Designing a minibinder against a DsrE family protein

A phenylalanine on one of the target's helices stands out at this site, with the starting binder's side chains gathered around its ring. The target is a DsrE family protein from Oceanospirillaceae, possibly a single domain of it, and the binder is a helical protein of 74 residues. Nothing here is measured: every structure and every effect on binding is a prediction.

Target sequence: MSSTSYNLIIINSAPVSDAEPIDMALALAAFDQPTTLLFSGPGIYWLINHQAARKAGGKSPSRLIAALPMYECDAIYYSSSDRDSLCLAAKQLSSLASAVSDDTIKTLIASSHHCLSF

Starting binder: SLEELLSSPKIMKKAFAVMENSSNLLEAIREFLREIRKFVRENGDDDDDDDDDEYEKIRKYIAEVAKQIKKLNQ

In silico complex, binder last:
């Protein structure tokens, strides 16, 4: 019987002013719904380190990600192939998220109970 | 203001809908989040300079309501 039942939230759109996908993940976790985040495509820009945001004069989207482990949402991944396609280095991204291969992503999706994309 | 949050019938109704695991859990979560954001906006200070405080309040309030509902639902 499954202890691996979780909701998969895929964030594949670039950050905008609204942090709805982050709030959704946090709310699910707060209501004891196991939740995993996967950043793919332009969604990887959510993970840009806060150092870059200070240069832009504001708080980075990655500060929003930093709150998630405090609320027990700490299974956070991003597509390594999409990161490479965006010409980003792993060190530019939040260390709270782990790089995963396309094969791992297929497994994450197949094993999820619910899958949402933003 | 936390006491006002936990006394809000609109917020608690949406939080109970989430706990009941209604046929559309994710829509229930979206409606709950919508009420939290509305509450923060309506009860926030007229402090124009700190969007980050608003986001932090939203996340804190999500967690506090969820904790309270779990206590009440046992």
């Amino acid at each position: 019987m499954s202890s691996t039942s979780y909701n998969l939230i895929i964030i594949n759109s670039a950050p905008v002013s609204d942090a709805e996908p982050i709030d959704m993940a946090l709310a699910l976790a707060a209501f004891d719904q196991p939740t995993t985040l996967l950043f793919s495509g332009p969604g990887i820009y959510w993970l840009i380190n806060h150092q870059a945001a200070r240069k832009a004069g504001g708080k980075s989207p990655s500060r929003l990600i930093a709150a998630l482990p405090m609320y027990e949402c700490d299974a956070i991944y991003y597509s390594s192939s999409d990161r490479d396609s965006l010409c980003l280095a792993a060190k530019q991204l939040s260390s709270l998220a782990s790089a995963v291969s396309d094969d791992t992503i297929k497994t994450l999706i197949a094993s999820s109970h619910h899958c949402l994309s933003f | 203001s936390l006491e006002e949050l936990l006394s809000s019938p609109k917020i608690m109704k949406k939080a109970f809908a989430v706990m009941e695991n209604s046929s559309n859990l994710l829509e229930a979560i979206r409606e709950f989040l919508r009420e939290i954001r509305k509450f923060v906006r309506e009860n926030g200070d007229d402090d124009d300079d700190d969007d980050d405080d608003e986001y932090e309040k939203i996340r804190k309030y999500i967690a506090e309501v969820a904790k309270q509902i779990k206590k009440l639902n046992q």

That phenylalanine is the target's F31. Every substitution is made in the binder, and each trial is built on and compared with the running best, at first the starting design.

1. Problem: Suppose we order a variant with A to S at position 63, A to F at 66 and I to V at 69. Is it predicted to bind better or worse than the running best? Solution: Far worse, with no reliable bound structure. In the binder's fourth helix, A63 originally rests on target Y71, A66 fits against target A30 and F31, and I69 grazes F31. A large ring at 66 plausibly crowds this close fit, though the substitutions cannot be separated. All are dropped.

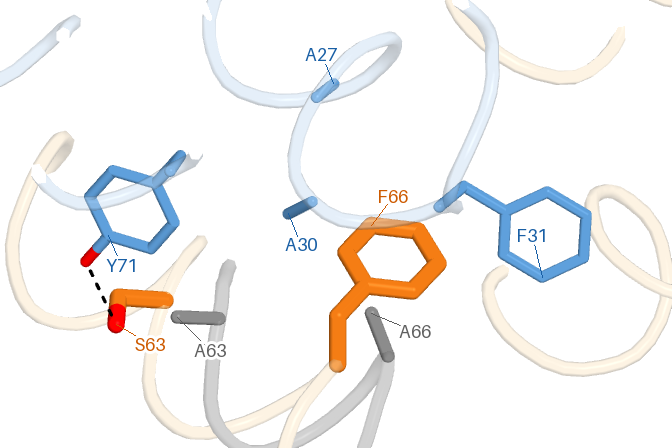
A to F at 66 and A to S at 63 near target A30, F31 and Y71, with old side chains gray, new ones orange and target residues blue. Dashes in these pictures mark polar contacts in a single prediction; the text goes by what most predictions agree on, which may be fewer bonds.

2. Problem: With F to Y at position 32 and I to M at 62, is the variant a poorer binder in the model? Solution: Yes, poorer. Position 32, in the third helix, still meets target F31, and 62 still meets target L26 and A27. Binder Y55 shifts its hydrogen bond from the target's S17 backbone to D23. These similar contacts do not explain the loss, and neither substitution stays.

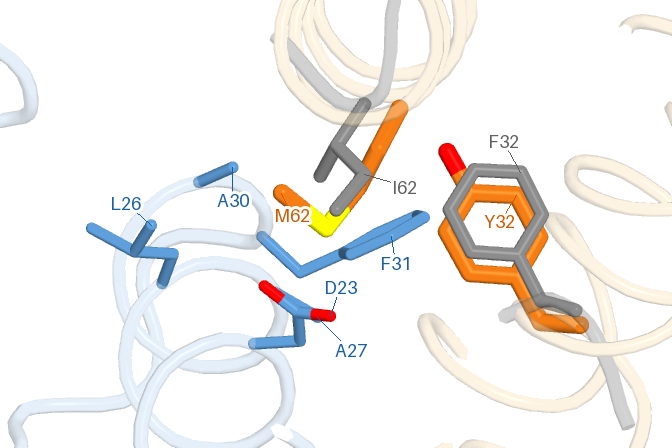
I to M at 62 and F to Y at 32 near target L26, A27 and F31.

3. Problem: Is predicted binding diminished by S to P at position 22 with A to K at 63? Solution: No, it is about the same. The loop proline brushes target H114, where serine has no lasting contact. Lysine lies against target Y71 as alanine does, so there appears to be room for a long, flexible chain. The running best stands.

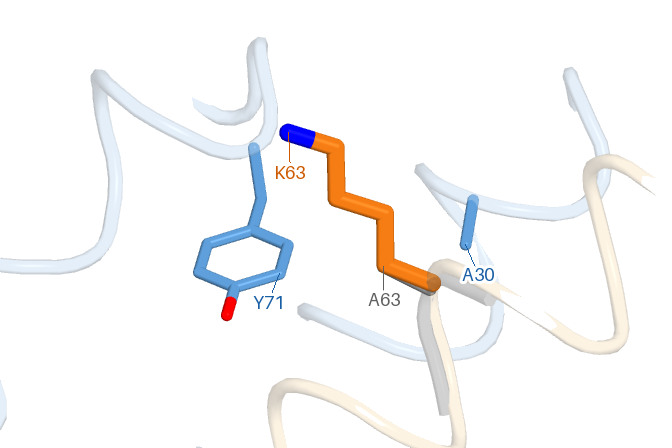
A to K at 63 near target A30 and Y71.

4. Problem: Do D to V at position 45 and A to K at 63 make a stronger or weaker predicted binder? Solution: Neither, it is about on par. Loop position 45 makes no steady contact with the target either way, and K63 again leans on target Y71. Neither is kept.

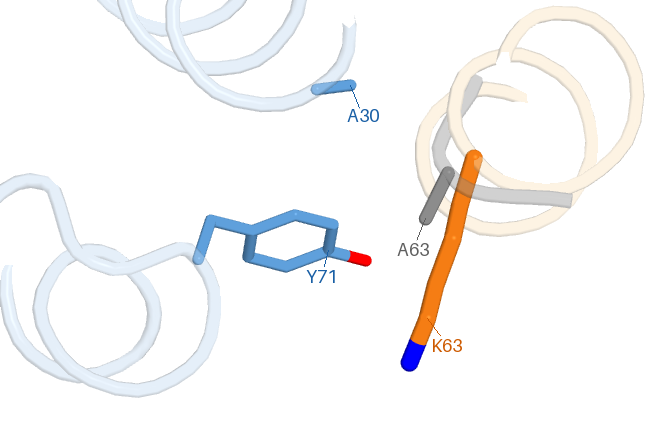
A to K at 63 beside target Y71 and A30.

5. Problem: How do I to L at position 29 and R to K at 37 change predicted affinity? Solution: They probably leave it unchanged. Both lie in the third helix. Leucine keeps target M24 and L28 but loses A27, while lysine keeps the salt bridge to target D23 and also reaches D18. Preserving nonpolar character at 29 and positive charge at 37 seems sufficient. The running best stays.

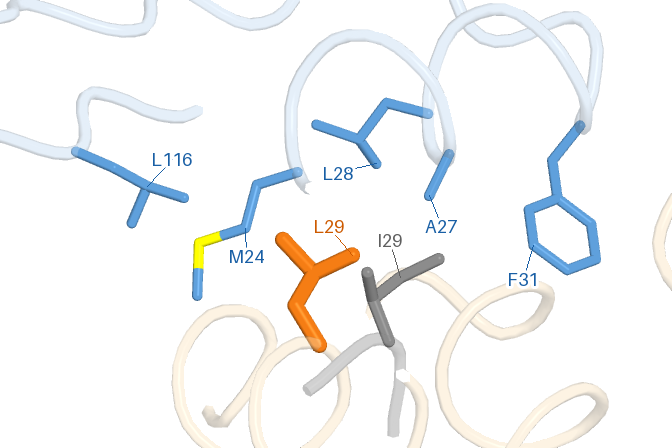
I to L at 29 near target M24, A27 and L28.

6. Problem: Would a variant with L to Q at position 26 and I to L at 29 be expected to bind better or worse? Solution: Neither, about the same. Binder position 26 trades target L28 for M24 and F118 while keeping L116, and L29 again gives up target A27. Position 26 apparently accepts a polar, uncharged side chain, but the pair is not adopted.

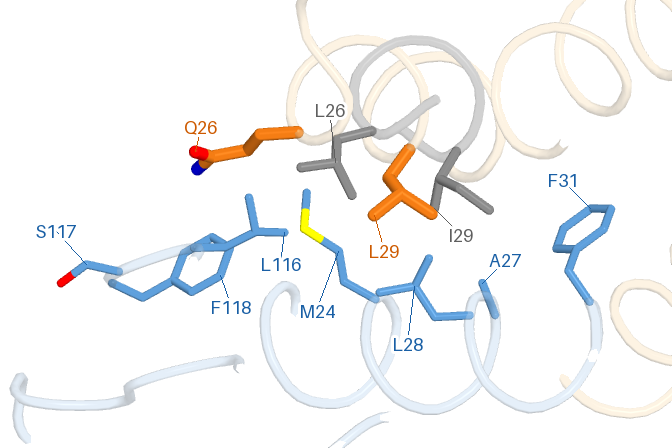
I to L at 29 and L to Q at 26 near target M24, L28, L116 and F118.

7. Problem: Do F to H at position 32 and K to V at 70 give a poorer predicted binder? Solution: Yes, far poorer, and no convincing complex forms. Binder F32 normally presses on target F31, while K70, late in the fourth helix, hydrogen-bonds to the target's A30 backbone and forms a salt bridge with D32. Histidine is more polar than phenylalanine, and valine can make neither of lysine's bonds, so either could be responsible. Both are discarded.

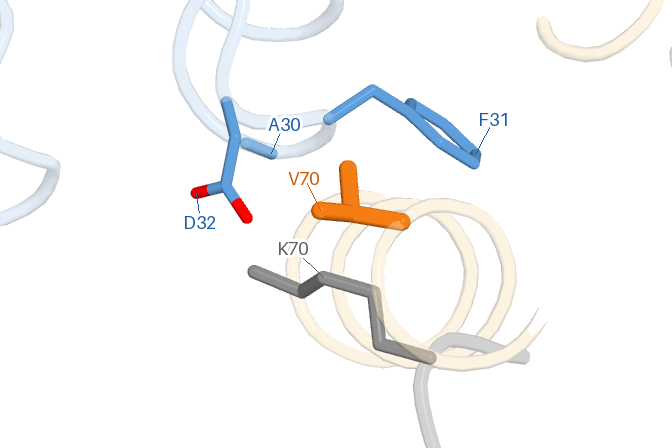
K to V at 70, laid onto the earlier design's pose, near target A30, F31 and D32.

8. Problem: Is modelled binding diminished by A to Y at position 15 with I to K at 29? Solution: Yes, greatly, leaving no dependable pose. Binder A15, in the second helix, sits against target F31, and I29 covers target M24, A27 and L28. Tyrosine may be too bulky for the first spot, or a charge too costly to bury in the second. Neither is retained.

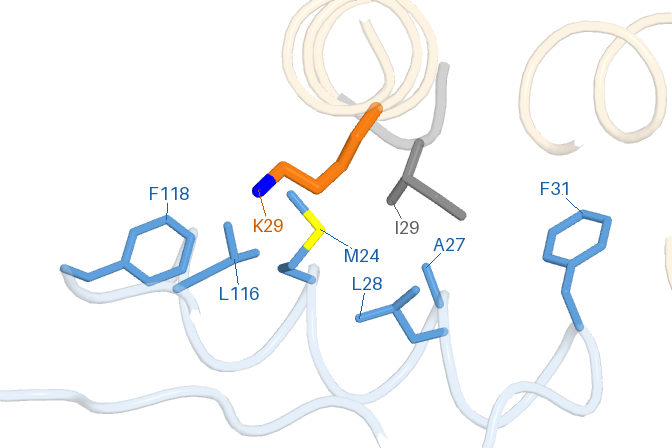
I to K at 29, laid onto the earlier design's pose, near target M24, A27 and L28.

9. Problem: With I to V at position 58 and R to I at 59, is predicted binding stronger or weaker? Solution: Neither, roughly level. In the fourth helix, position 58 only skims target D23 with either side chain. Isoleucine at 59 keeps arginine's contact with target L26 and adds Y71, suggesting that the charge is dispensable. The running best is unchanged.

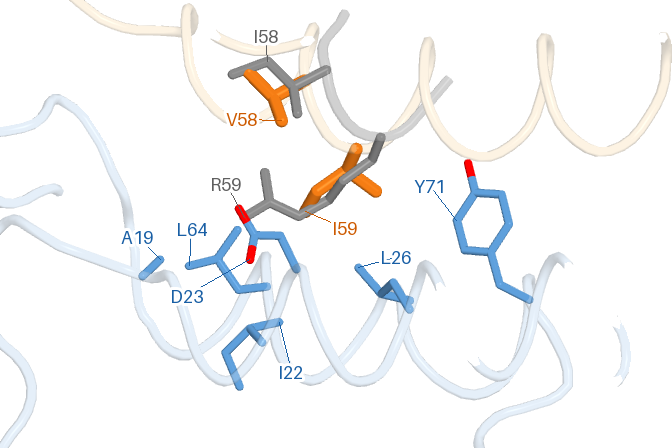
R to I at 59 and I to V at 58 near target D23, L26 and Y71.

10. Problem: What do L to I at position 26 and Y to K at 55 do to predicted affinity? Solution: They probably raise it. Binder I26 keeps target L116 but lets go of L28. K55, in the fourth helix, preserves tyrosine's hydrogen bond to the target's S17 backbone without the ring's packing on A19 and L64. These losses of contact do not explain the gain. Both substitutions enter the running best.

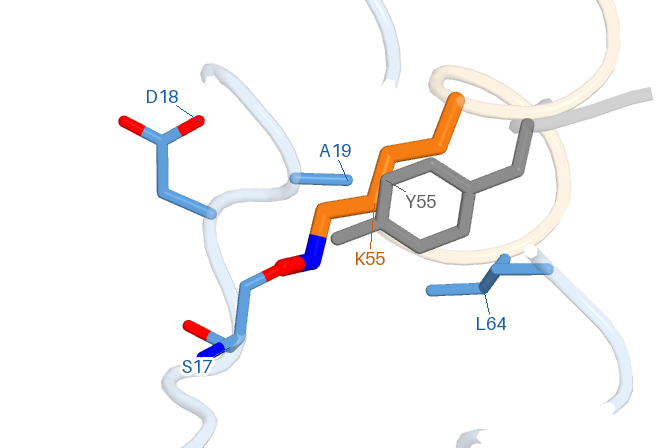
Y to K at 55 near target S17, A19 and L64.

11. Problem: Suppose we order V to Y at position 18 with K to R at 70. Is the forecast for binding better or worse? Solution: Far worse. Binder V18, in the second helix, touches target F31, whereas tyrosine finds no steady partner. Arginine forms a salt bridge with target E72 but loses lysine's bonds to A30 and D32. Either loss could matter, and both substitutions are dropped.

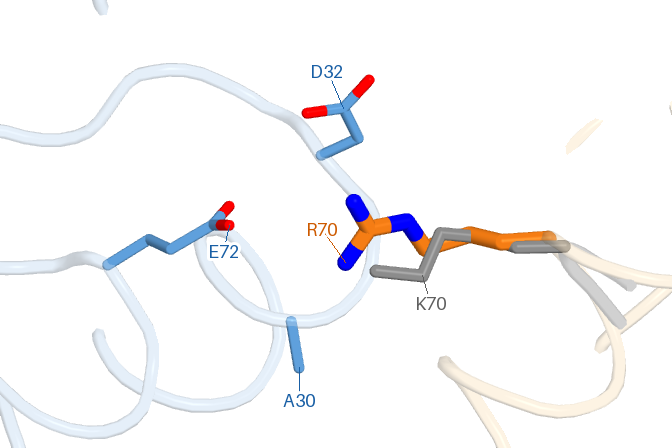
K to R at 70 near target A30, D32 and E72.

12. Problem: Do E to M at position 56, R to V at 59 and K to V at 60 give a poorer binder in the model? Solution: No, a better one. Positions 56 and 60 previously have no steady partner. Now M56 lies against target R63 and L64, V59 spans target L26 and Y71, and V60 grazes Y71. Binder D53 also gains a salt bridge to target R63. Broader nonpolar packing along the fourth helix is a likely reason, though no substitution is isolated. All are carried forward.

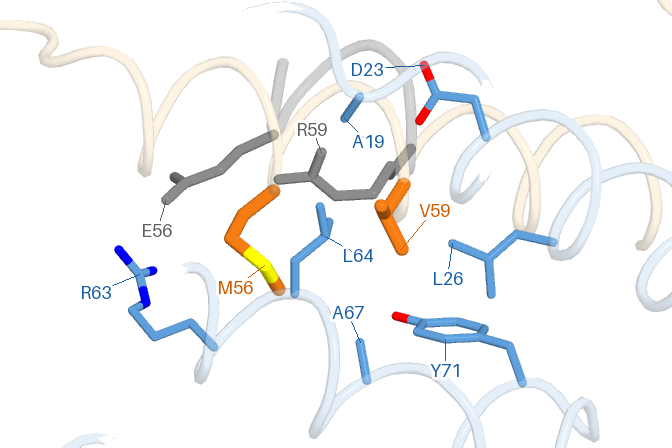
R to V at 59 and E to M at 56 near target L26, R63, L64 and Y71.

13. Problem: Is predicted binding diminished by L to H at position 25 with K to R at 70? Solution: Yes, diminished. Histidine, in the third helix, adds a hydrogen bond to target Q33 but gives up leucine's packing on L28. Arginine holds the target's A30 backbone yet again misses the D32 salt bridge, hinting that positive charge alone is not enough. Neither is kept.

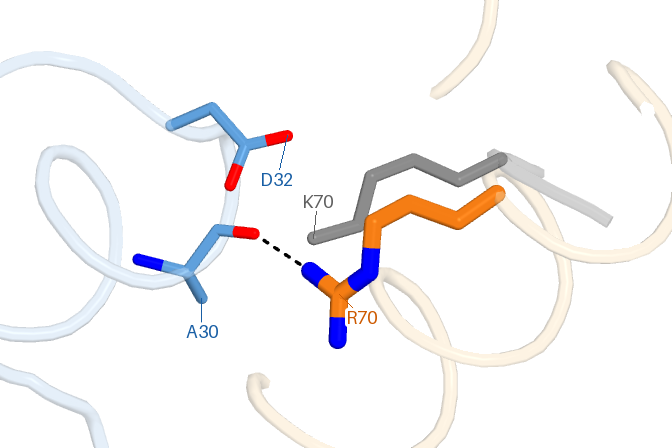
K to R at 70 near target A30 and D32.

14. Problem: Is a variant with I to D at position 58 and V to W at 60 expected to be stronger or weaker? Solution: Weaker. Aspartate forms a salt bridge with target K59 but sits close to target D23, and that repulsion may outweigh the gain. Tryptophan, like valine, only brushes target Y71. The running best stands.

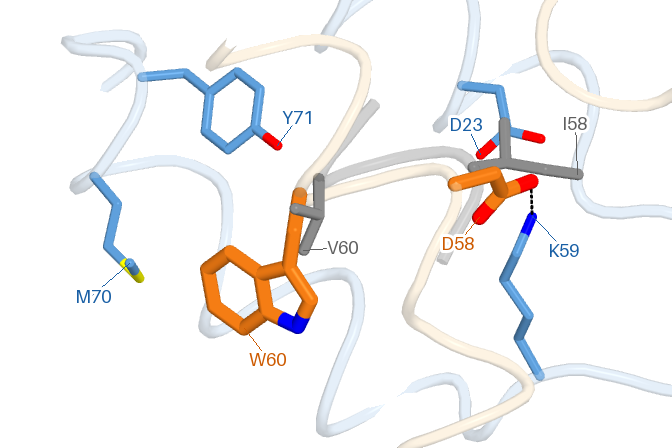
I to D at 58 and V to W at 60 near target D23, K59 and Y71.

15. Problem: How do N to E at position 43 and V to A at 65 change computed affinity? Solution: They probably raise it. Neither position, in the third and fourth helices respectively, steadily touches the target before or after. Elsewhere, binder L33 gains packing on target M24 and binder I69 on target F31, so the effect may be indirect, through how the helices settle. Both join the running best.

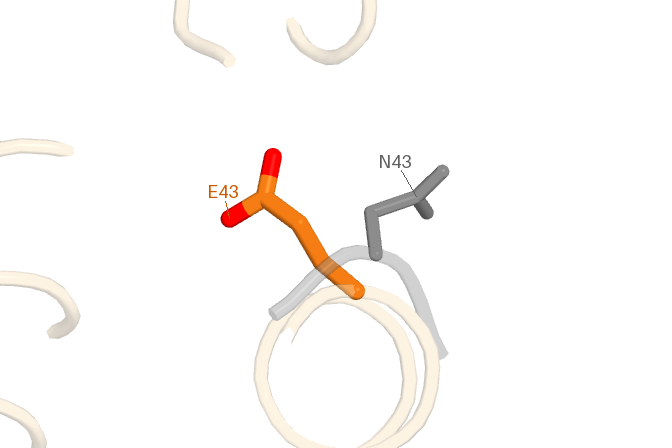
N to E at 43, with no target residue close enough to be drawn.

16. Problem: Would ordering A to G at position 63 with K to W at 70 give better or worse predicted binding? Solution: Far worse, with no trustworthy placement on the target. Glycine removes the methyl group resting on target Y71 and may loosen the helix. Tryptophan cannot replace lysine's salt bridge to target D32. The blame cannot be divided, and both are dropped.

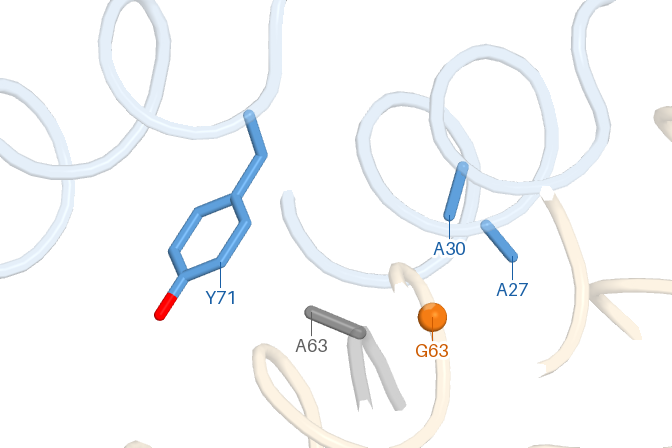
A to G at 63, laid onto the earlier design's pose, near target A27, A30 and Y71.

17. Problem: With K to A at position 55 and A to K at 63, is the predicted binder poorer? Solution: No, about equivalent. Alanine gives up the hydrogen bond to the target's S17 backbone and only grazes L64. K63 keeps target Y71 and adds a salt bridge to E72. The S17 bond looks dispensable, unless the new bridge offsets its loss. The running best stays.

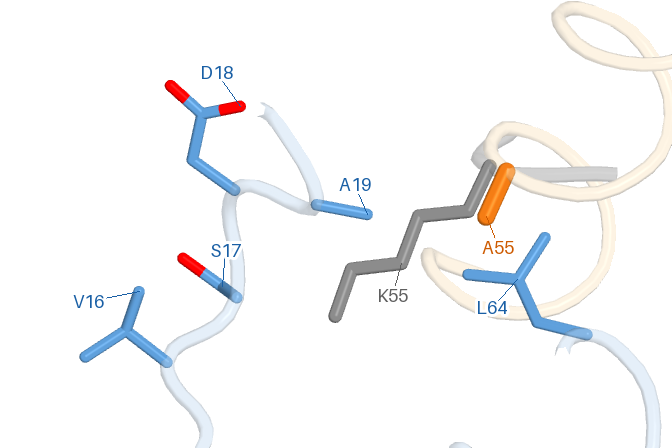
K to A at 55 near target S17, A19 and L64.

18. Problem: Do I to T at position 29 and A to K at 63 diminish modelled binding? Solution: No, it is essentially undiminished. Threonine, branched like isoleucine but smaller, holds target M24 and L28 while losing A27. K63 again reaches target Y71 and E72. Position 29 seems to tolerate some polarity without a charge. Neither substitution is adopted.

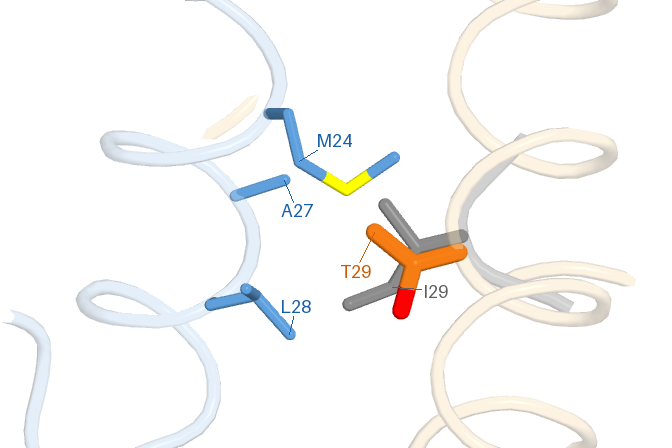
I to T at 29 near target M24, A27 and L28.

19. Problem: Do D to K at position 52 and K to A at 70 make predicted binding stronger or weaker? Solution: Much weaker. Position 52, in the fourth helix, goes from skimming target R63 to skimming target K59, placing a positive charge near basic residues, and the salt bridge from binder D53 to target R63 disappears. Alanine at 70 loses the bonds to target A30 and D32. Both substitutions may contribute, and both are discarded.

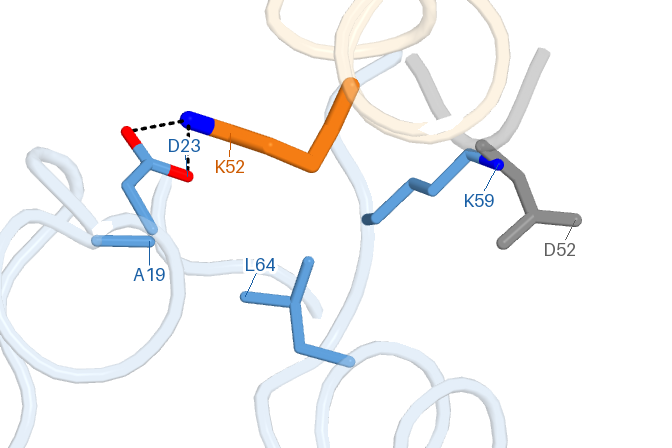
D to K at 52, with the old binder laid onto the new pose, near target D23, K59 and L64.

The overall best is the design from trial 15, predicted to bind far better than the start, with a confidently modelled interface. It carries L to I at position 26, N to E at 43, Y to K at 55, E to M at 56, R to V at 59, K to V at 60 and V to A at 65.

Final binder: SLEELLSSPKIMKKAFAVMENSSNLIEAIREFLREIRKFVREEGDDDDDDDDDEKMKIVVYIAEAAKQIKKLNQ

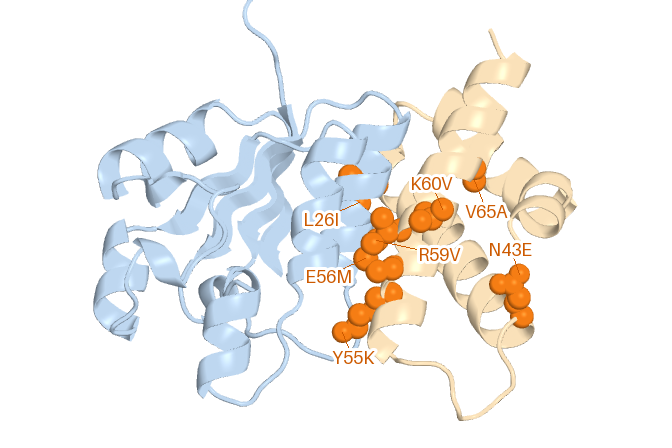
The whole final complex, with the target pale blue, the binder pale orange and side chains that differ from the start as orange spheres.

The predictions favor nonpolar cover around target F31, supplied by binder A15, V18, M19, F32, A66 and I69. Binder L25, I26, I29 and L33 extend it over target M24, A27, L28 and L116, with some tolerance for uncharged polar residues at 26 and 29. Along the fourth helix, the favored design sets M56 and V59 against target L26, R63, L64 and Y71, while 55 and 63 accept alanine or lysine.

They also favor well-placed charges: a positive residue at binder position 37 for target D23, aspartate at 53 for target R63, and especially lysine at 70 for target D32 and the A30 backbone. Every variant replacing that lysine fares worse in the model, even with arginine, although each carries another substitution. With the same caveat, the predictions advise against large rings at binder positions 15, 18 and 66, more polar rings at 32, histidine at 25, positive charge at 29 or 52, and an acid at 58 beside target D23.